Biochemist: The target is a SpoVT-AbrB domain-containing protein from Bacillaceae, or possibly one domain of it: MKSIGIVRRLDELGRIVLPKELRNTMNIKGGVPLEIHVEKDFIIITKYDEILRKSGIVRNADELGRVVLPKELRKMLKLHTNIPLEFFIDEQRIILKQFYSDKTCMITGVIDDKNFIFENGKFVLSKDGANILIQELQKYIAQ

The starting design is a 63-residue minibinder: SYRAEAQRQARQARAVVAGKEPSEIVRRNLDGFEHIAEKGTEDDLKELIALTREILRELAKAQ

Predicted starting complex, target first:
């Protein structure tokens, strides 16, 4: 499996934009059915093929090249809004894996230059991560 | 000093869960705040103060 050097973020609806290069190479246009499943910590996307089908979930690419990652798979891998996913290719498979760096929020997995970064990346918190922490702390006040 | 202020705010944040067993998310972050307040550089302390001030302000609104 080979990285194509592209990272994209999940949007609020759990969609990911397939890079134009991949869509052209694999001939993926709006309405094309894609099979999506999980292997370990990877999301695997292939064009649906009834003869070679796997037990994955089928979703169509939209006219803008976006595809919804199924909610069950996002829950399994703990993927939230704005999580960066790195694209890899392997024969006829698109492979997505969460991208990590020393700017990666420890709660949300979001990479942002505006994150609070401490100890050269050993402790990192995004604004959204701070809001989650606030919500967790509020549980101890409200009882 | 920045360290004293950071330590005060970290203790204030810990006090929110006093007498209770915090969740893993809460524990990791409160432990982190206290560690940074004790061992952090001046730049870390300034940034921690900004973060914990906002957290404590938002918690005060929930009351």
């Amino acid at each position: 499996m080979k990285s194509i050097g592209i990272v994209r973020r999940l949007d609020e609806l759990g969609r990911i934009v397939l890079p134009k290069e991949l869509r052209n190479t694999m001939n993926i246009k709006g309405g094309v059915p894609l099979e999506i499943h999980v292997e370990k910590d990877f999301i695997i996307i292939t064009k649906y093929d009834e003869i070679l089908r796997k037990s994955g979930i089928v979703r169509n690419a939209d006219e803008l090249g976006r595809v919804v990652l199924p909610k069950e798979l996002r829950k399994m891998l703990k993927l939230h809004t704005n999580i960066p996913l790195e694209f890899f290719i392997d024969e006829q498979r698109i492979i997505l894996k969460q991208f990590y760096s020393d700017k990666t929020c420890m709660i949300t997995g979001v990479i942002d230059d505006k994150n609070f970064i401490f100890e050269n990346g050993k402790f990192v918190l995004s604004k959204d991560g701070a809001n989650i922490l606030i919500q967790e702390l509020q549980k101890y006040i409200a009882q | 000093s920045y360290r004293a202020e950071a330590q005060r705010q970290a203790r204030q944040a810990r006090a929110v869960v006093a007498g209770k067993e915090p969740s893993e998310i809460v524990r990791r972050n409160l432990d982190g705040f206290e560690h940074i307040a004790e061992k952090g550089t001046e730049d870390d302390l300034k940034e921690l103060i900004a973060l914990t001030r906002e957290i404590l302000r938002e918690l005060a609104k929930a009351q």

How does it sit on the target?

Structural biologist: Every structure and binding effect here is computed, not measured. The binder's three helices cover a largely hydrophobic surface. Its Phe33, Ile36, Leu48 and Leu51 lie over target strands bearing Phe116, Phe118, Phe123 and Leu125. Its Val16, Val17, Val26, Ile55 and Leu59 meet the target helix that carries Ile134, Leu137, Tyr140 and Ile141. Hydrogen bonds tie the binder to the target's Glu119 and Tyr140.

Biochemist: What does F33L+H35K+E47M do?

Structural biologist: It is predicted to bind far more weakly. In the starting design, Phe33 rests on the target's Phe123 and Leu133, His35 hydrogen-bonds to its Glu119, and Glu47 lies against its Phe116 and Phe118. The variant cannot be placed reliably, so its contacts are unknown and no single mutation can be blamed. The starting design remains the parent sequence.

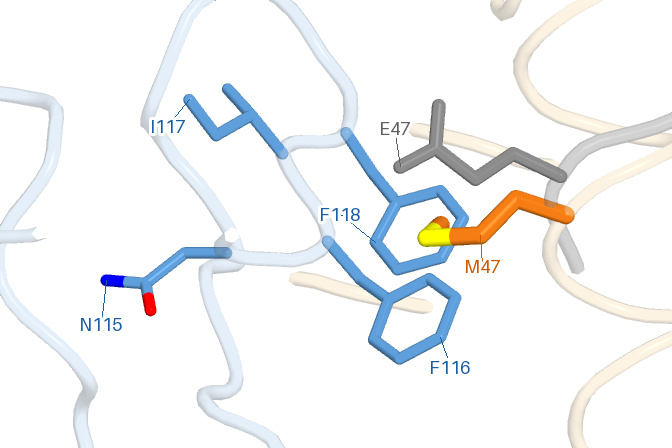
E47M laid onto the parent's pose near Phe116 and Phe118, with the old side chain gray, the new one orange and target residues blue. The close-ups each come from a single predicted structure, whose polar contacts are dashed; some don't hold up in repeat predictions, and the text doesn't count them.

Biochemist: And A13L+E24D+N29S?

Structural biologist: The modelled interaction gets much stronger, and this becomes the parent sequence. Leu13, in helix 1, grazes the target's Leu137, whereas alanine has no stable contact. In helix 2, position 24 stays off the target, and Ser29 keeps asparagine's contact with target Leu133 but not Phe123. These small differences do not explain so large a gain.

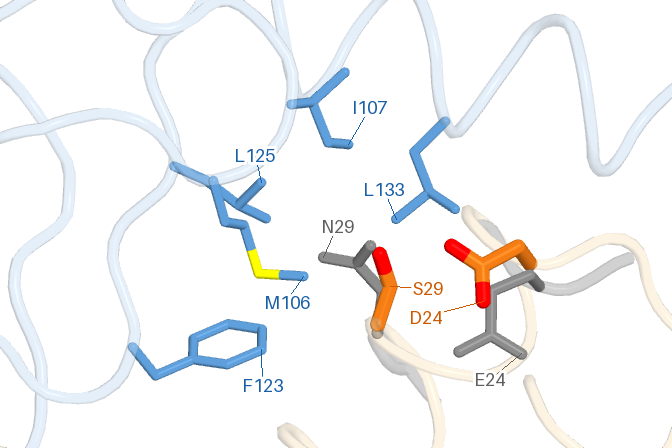
N29S and E24D, with target Phe123, Leu125 and Leu133.

Biochemist: How does V16F+L51E+I55F fare?

Structural biologist: Predicted binding is far weaker, with no dependable placement. In the parent sequence, Val16 touches the target's Leu137 and Ile141, Leu51 its Phe116 and Phe118, and Ile55 its Ile134. Burying glutamate against aromatic rings is probably costly, and the new phenylalanines may be too bulky.

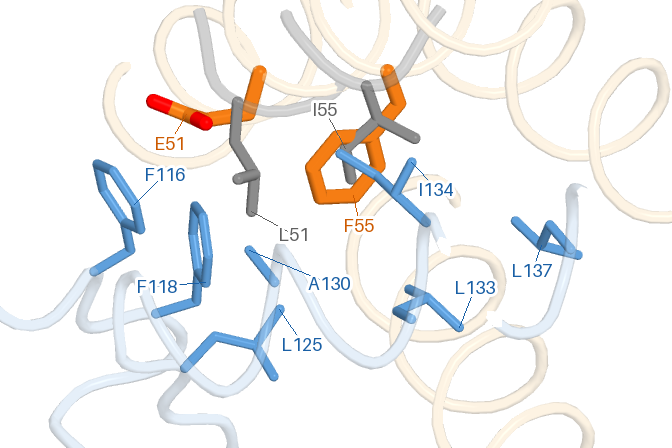
I55F and L51E, with target Phe116, Phe118 and Ile134.

Biochemist: What about P22A+I55E+L59Q?

Structural biologist: The modelled interaction gets much weaker, and the binder's position becomes uncertain. The parent's loop residue Pro22 only brushes target Tyr140, but Ile55 and Leu59 in helix 3 cover the target's Ile134, Leu137, Gln138 and Ile141. Polar replacements presumably suit that mostly oily stretch poorly.

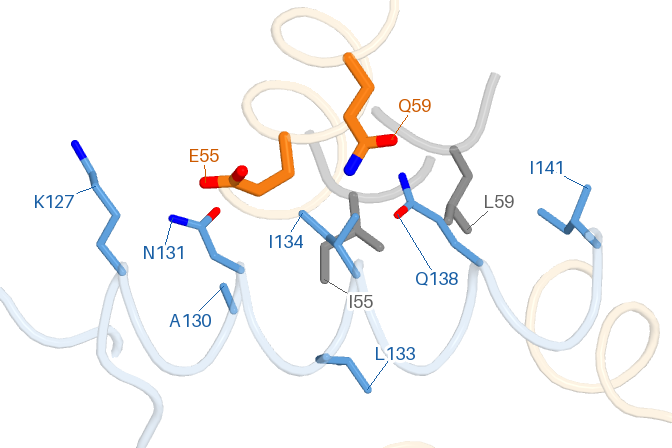
L59Q and I55E laid onto the parent's pose, near target Ile134, Gln138 and Ile141.

Biochemist: What happens with K20R+S29D+F33D?

Structural biologist: This variant is predicted to bind far more weakly, and no trustworthy arrangement emerges. Beforehand, Lys20 hydrogen-bonds to the backbone of target Tyr140, Ser29 touches target Leu133, and Phe33 nestles among the target's Phe123, Leu125 and Leu133. The aspartates would probably have to shed water there with no positive partner to compensate.

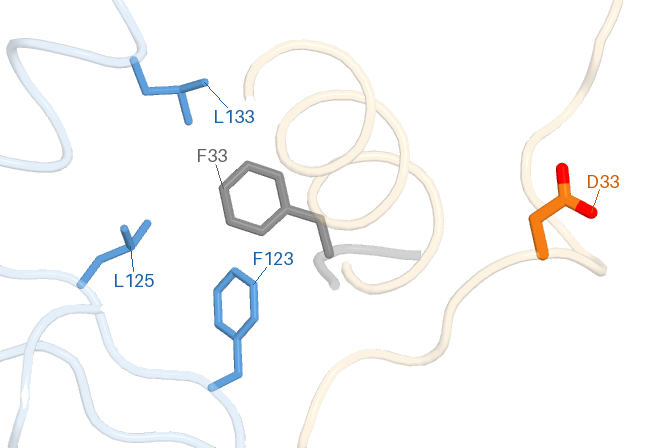
F33D laid onto the parent's pose, beside target Phe123, Leu125 and Leu133.

Biochemist: And R28K+S29D+F33I?

Structural biologist: Predicted binding weakens sharply. Lys28 loses arginine's contact with target Met106. Asp29 still meets the target's Leu133, but Ile33 reaches only its Phe123, suggesting that isoleucine cannot span the patch as the ring does. Binder Leu51 gains target Leu125, while the binder's Ile25, Val26 and Ile36 all lose hydrophobic contacts.

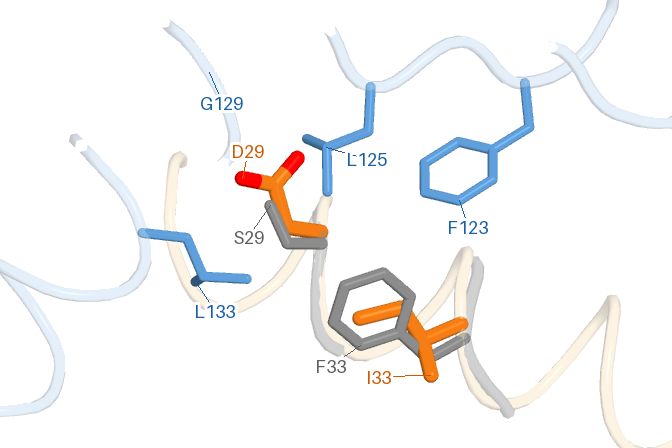
S29D and F33I near target Phe123 and Leu133, with the parent laid onto the variant's pose.

Biochemist: What comes of E47K+A50E+E54Y?

Structural biologist: It is predicted to bind more tightly, and all three helix 3 mutations join the parent sequence. Lys47 keeps glutamate's contact with the target's Phe118, leaves its Phe116 and hydrogen-bonds to its Ile117 backbone. Positions 50 and 54, previously without stable contacts, now engage: Glu50 lies against target Phe116, while Tyr54 rests on the target's Lys127 and Ile134 and hydrogen-bonds to its Asn131. Tyrosine's ring and hydroxyl plausibly suit that partly polar edge, though the credit belongs to the set.

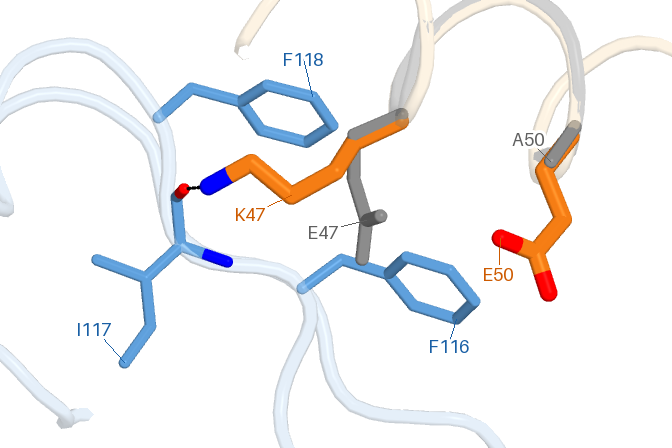
E47K and A50E, with target Phe116, Ile117 and Phe118.

Biochemist: How about V26A+S29R+E50D?

Structural biologist: The modelled interaction gets far weaker. Ala26 only skims the target's Glu136 and Leu137, where valine sits snugly, and the shorter Asp50 loses target Phe116. Arg29 extends beyond the target's Leu133 to its Met106, Ile107 and Phe123, but brings charge onto a nonpolar surface. It may also displace the binder's Ile25 and Arg28, which lose their contacts there.

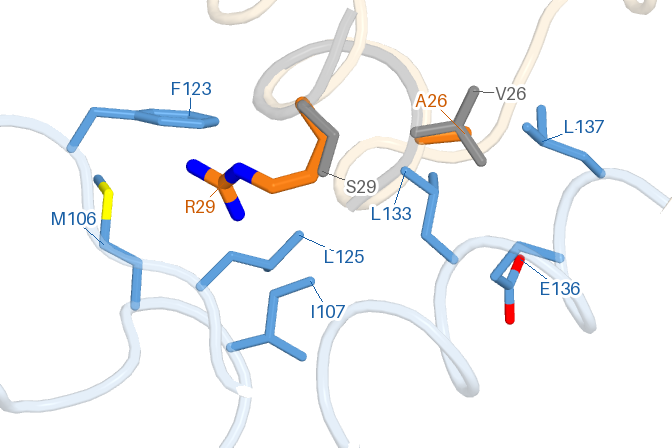
S29R and V26A, with target Met106, Ile107, Leu133 and Leu137.

Biochemist: What does S23K+K47S+L51V give?

Structural biologist: Much weaker predicted binding. Lys23 keeps serine's backbone hydrogen bond to the target's Tyr140 and adds a salt bridge to its Glu136, though near its like-charged Lys139. Ser47 loses the bond to target Ile117, and Val51 retains the target's Phe116 but not Phe118 or Leu125. The salt bridge apparently cannot offset thinner coverage of the strands.

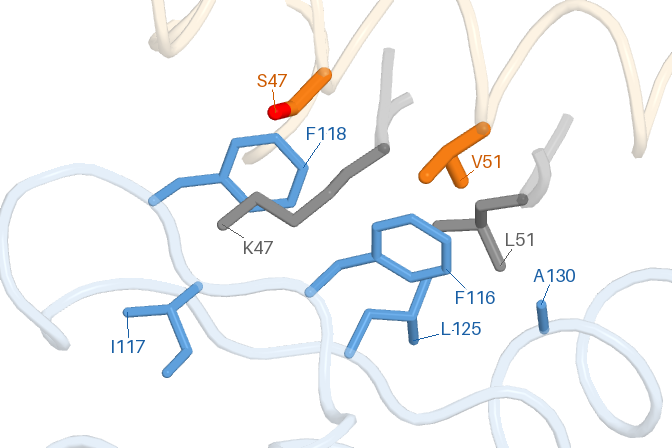
L51V and K47S, with target Phe116, Ile117, Phe118 and Leu125.

Biochemist: And V26Y+H35E+D44L?

Structural biologist: That variant is predicted to bind far more weakly. Tyr26 trades valine's contact with the target's Leu137 for its Ile107, Ile132 and Leu133. Glu35 loses histidine's hydrogen bond to target Glu119 and might repel it. Leu44 still touches target Phe118, but its side chain cannot replace aspartate's bond to the Glu119 backbone. Binder Ser23 also lets go of target Tyr140, so lost polar anchors may outweigh the new packing.

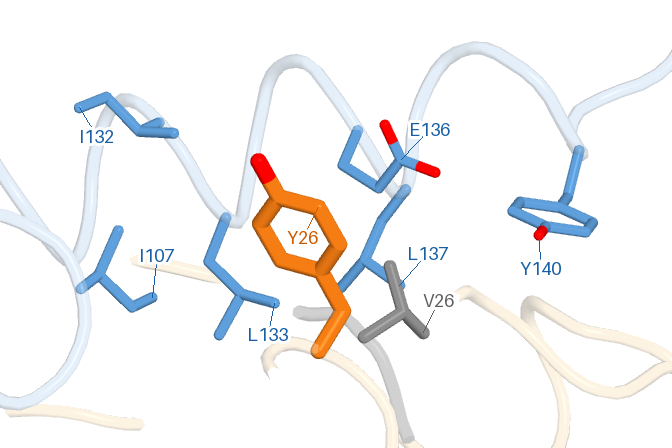
V26Y, with target Ile107, Ile132, Leu133 and Leu137.

Biochemist: What is the effect of R28Y+L48Y+A62Y?

Structural biologist: The modelled interaction gets weaker. Each tyrosine keeps its predecessor's target partner: Met106 for position 28, Phe118 for 48 and Gln138 for 62. The larger rings find no new partners, but the contacts leave the decline unexplained.

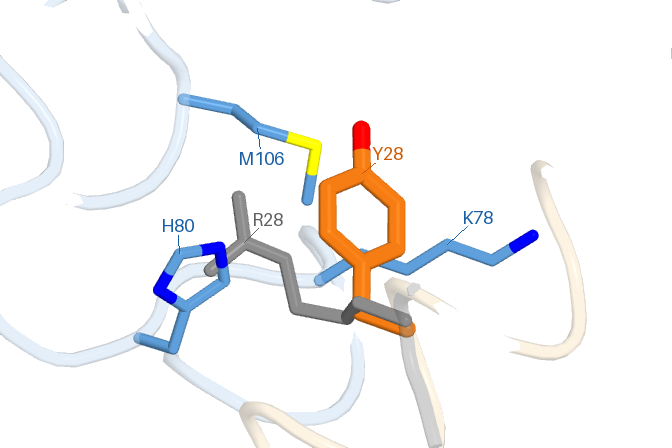
R28Y near target Lys78, His80 and Met106, with the parent laid onto the variant's pose.

Biochemist: How does K47R+L51K+L59I compare?

Structural biologist: Binding is predicted to be far weaker, with no reliable picture of the complex. The parent's Lys47 bonds to the target's Ile117 backbone, Leu51 covers its Phe116, Phe118 and Leu125, and Leu59 meets its Ile134, Leu137 and Ile141. Charge at 51 is my main suspect, as with glutamate earlier, though neither mutation appears alone.

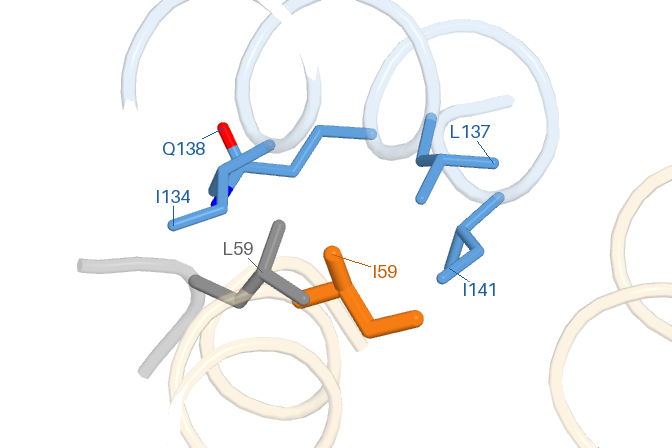
L59I, with target Ile134, Leu137 and Ile141.

Biochemist: And L51M+L59A+A62G?

Structural biologist: It is predicted to bind more weakly. Met51 preserves leucine's partners on the target strands. Ala59 hardly reaches the target's Ile134, Leu137 and Ile141, and Gly62 keeps only a trace of alanine's contact with its Gln138. Reduced packing at the end of helix 3 is a likely cause, although binder Val26 and Glu50 lose contacts too.

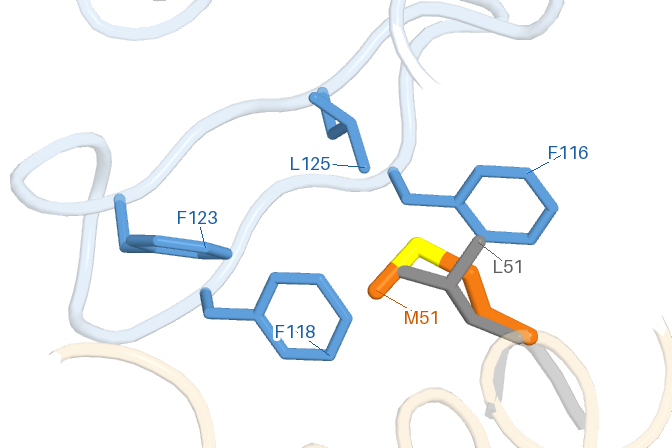
L51M near target Phe116, Phe118 and Leu125, with the parent laid onto the variant's pose.

Biochemist: What about V17S+V26K+S29F?

Structural biologist: The modelled interaction weakens greatly. Ser17 stays against the target's Tyr140, and Lys26 keeps its Leu137 while exchanging its Glu136 for a hydrogen bond to Tyr140. Phe29 spreads from the target's Leu133 across its Met106, Ile107, Phe123 and Leu125. However, binder Phe33 loses Leu133, binder Arg28 loses Met106, and binder Ser23 loses its bond to Tyr140. The larger side chains may be competing with their neighbours.

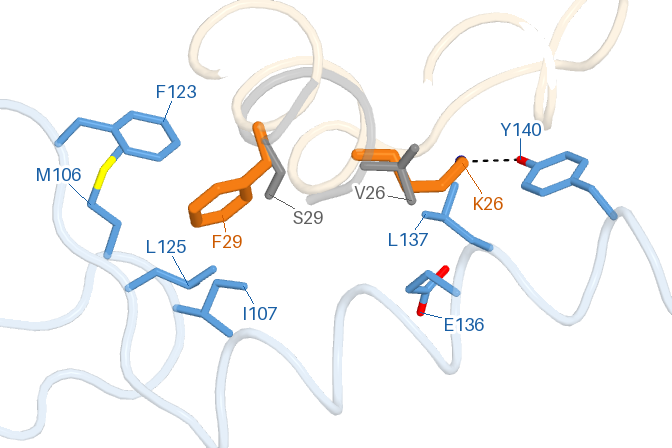
S29F and V26K, with target Met106, Phe123, Leu137 and Tyr140.

Biochemist: What happens with S29N+D31N+R53S?

Structural biologist: Predicted binding is essentially unchanged, so the parent sequence stays. Asn29 adds the target's Met106 and Phe123 to serine's contact with its Leu133, while positions 31 and 53 have no lasting contact before or after. Since this restores the starting asparagine, N29S may not be what drives the earlier gain.

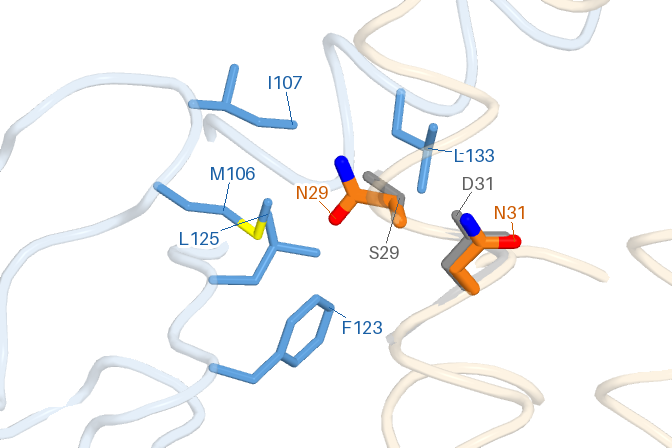
S29N and D31N, with target Met106, Phe123 and Leu133.

Biochemist: And L13I+V16Y+G32L?

Structural biologist: This one is predicted to bind much more weakly. Ile13 grazes target Leu137 just as leucine does. Tyr16 keeps the target's Ile141 but loses its Leu137, as does binder Val26. Leu32 presses on the target's Met106 and Phe123, where glycine only brushes the latter. Added bulk may ease the binder away from Leu137.

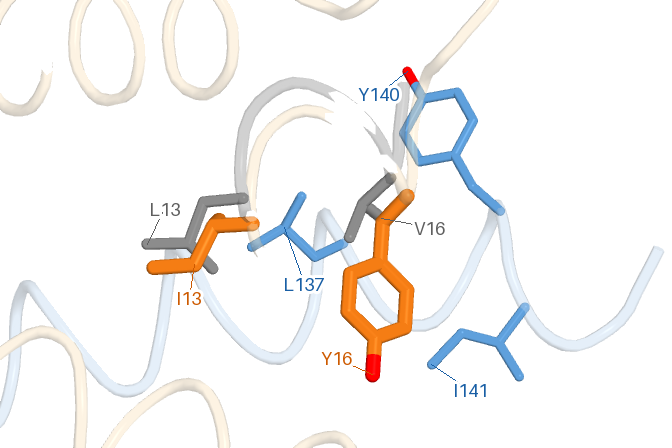
V16Y and L13I, with target Leu137, Tyr140 and Ile141.

Biochemist: Which design comes out best overall?

Structural biologist: The one carrying A13L+E24D+N29S+E47K+A50E+E54Y, which is predicted to bind far more tightly than the starting design and has a confidently modelled interface: SYRAEAQRQARQLRAVVAGKEPSDIVRRSLDGFEHIAEKGTEDDLKKLIELTRYILRELAKAQ

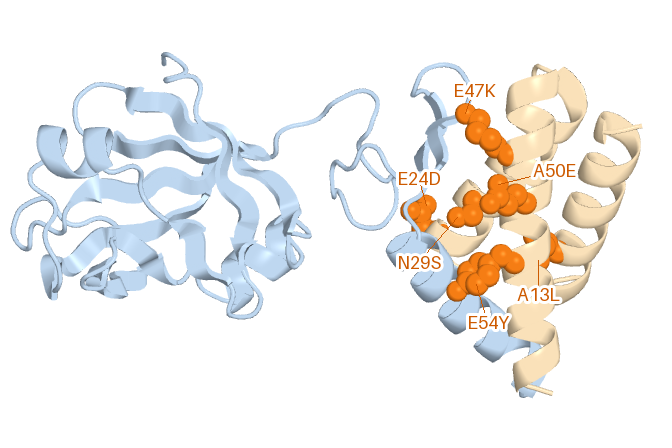
The final complex, with the target pale blue, the binder pale orange and side chains that differ from the start as orange spheres.

Biochemist: So what does this target want from a binder?

Structural biologist: The predictions favor well-fitted hydrophobic side chains, although grouped mutations make each preference an inference. Over the target's Phe116, Phe118, Phe123 and Leu125, that means an aromatic Phe33 with aliphatic Ile36, Leu48 and Leu51. Along the target helix, it means compact Val16 and Val26, with the larger Ile55 and Leu59. Binder position 29 suits a small neutral residue such as serine or asparagine.

Around that core, they favor hydrogen bonds from Lys20 and the Ser23 backbone to target Tyr140, and from His35 and Asp44 to target Glu119, with the binder's Lys47, Glu50 and Tyr54 together extending the interface. They disfavor charge at 29, 33, 51 or 55, shrinking 26, 51 or 59, and bulk at 16, 26 or 29, where new contacts tend to come at the expense of existing ones.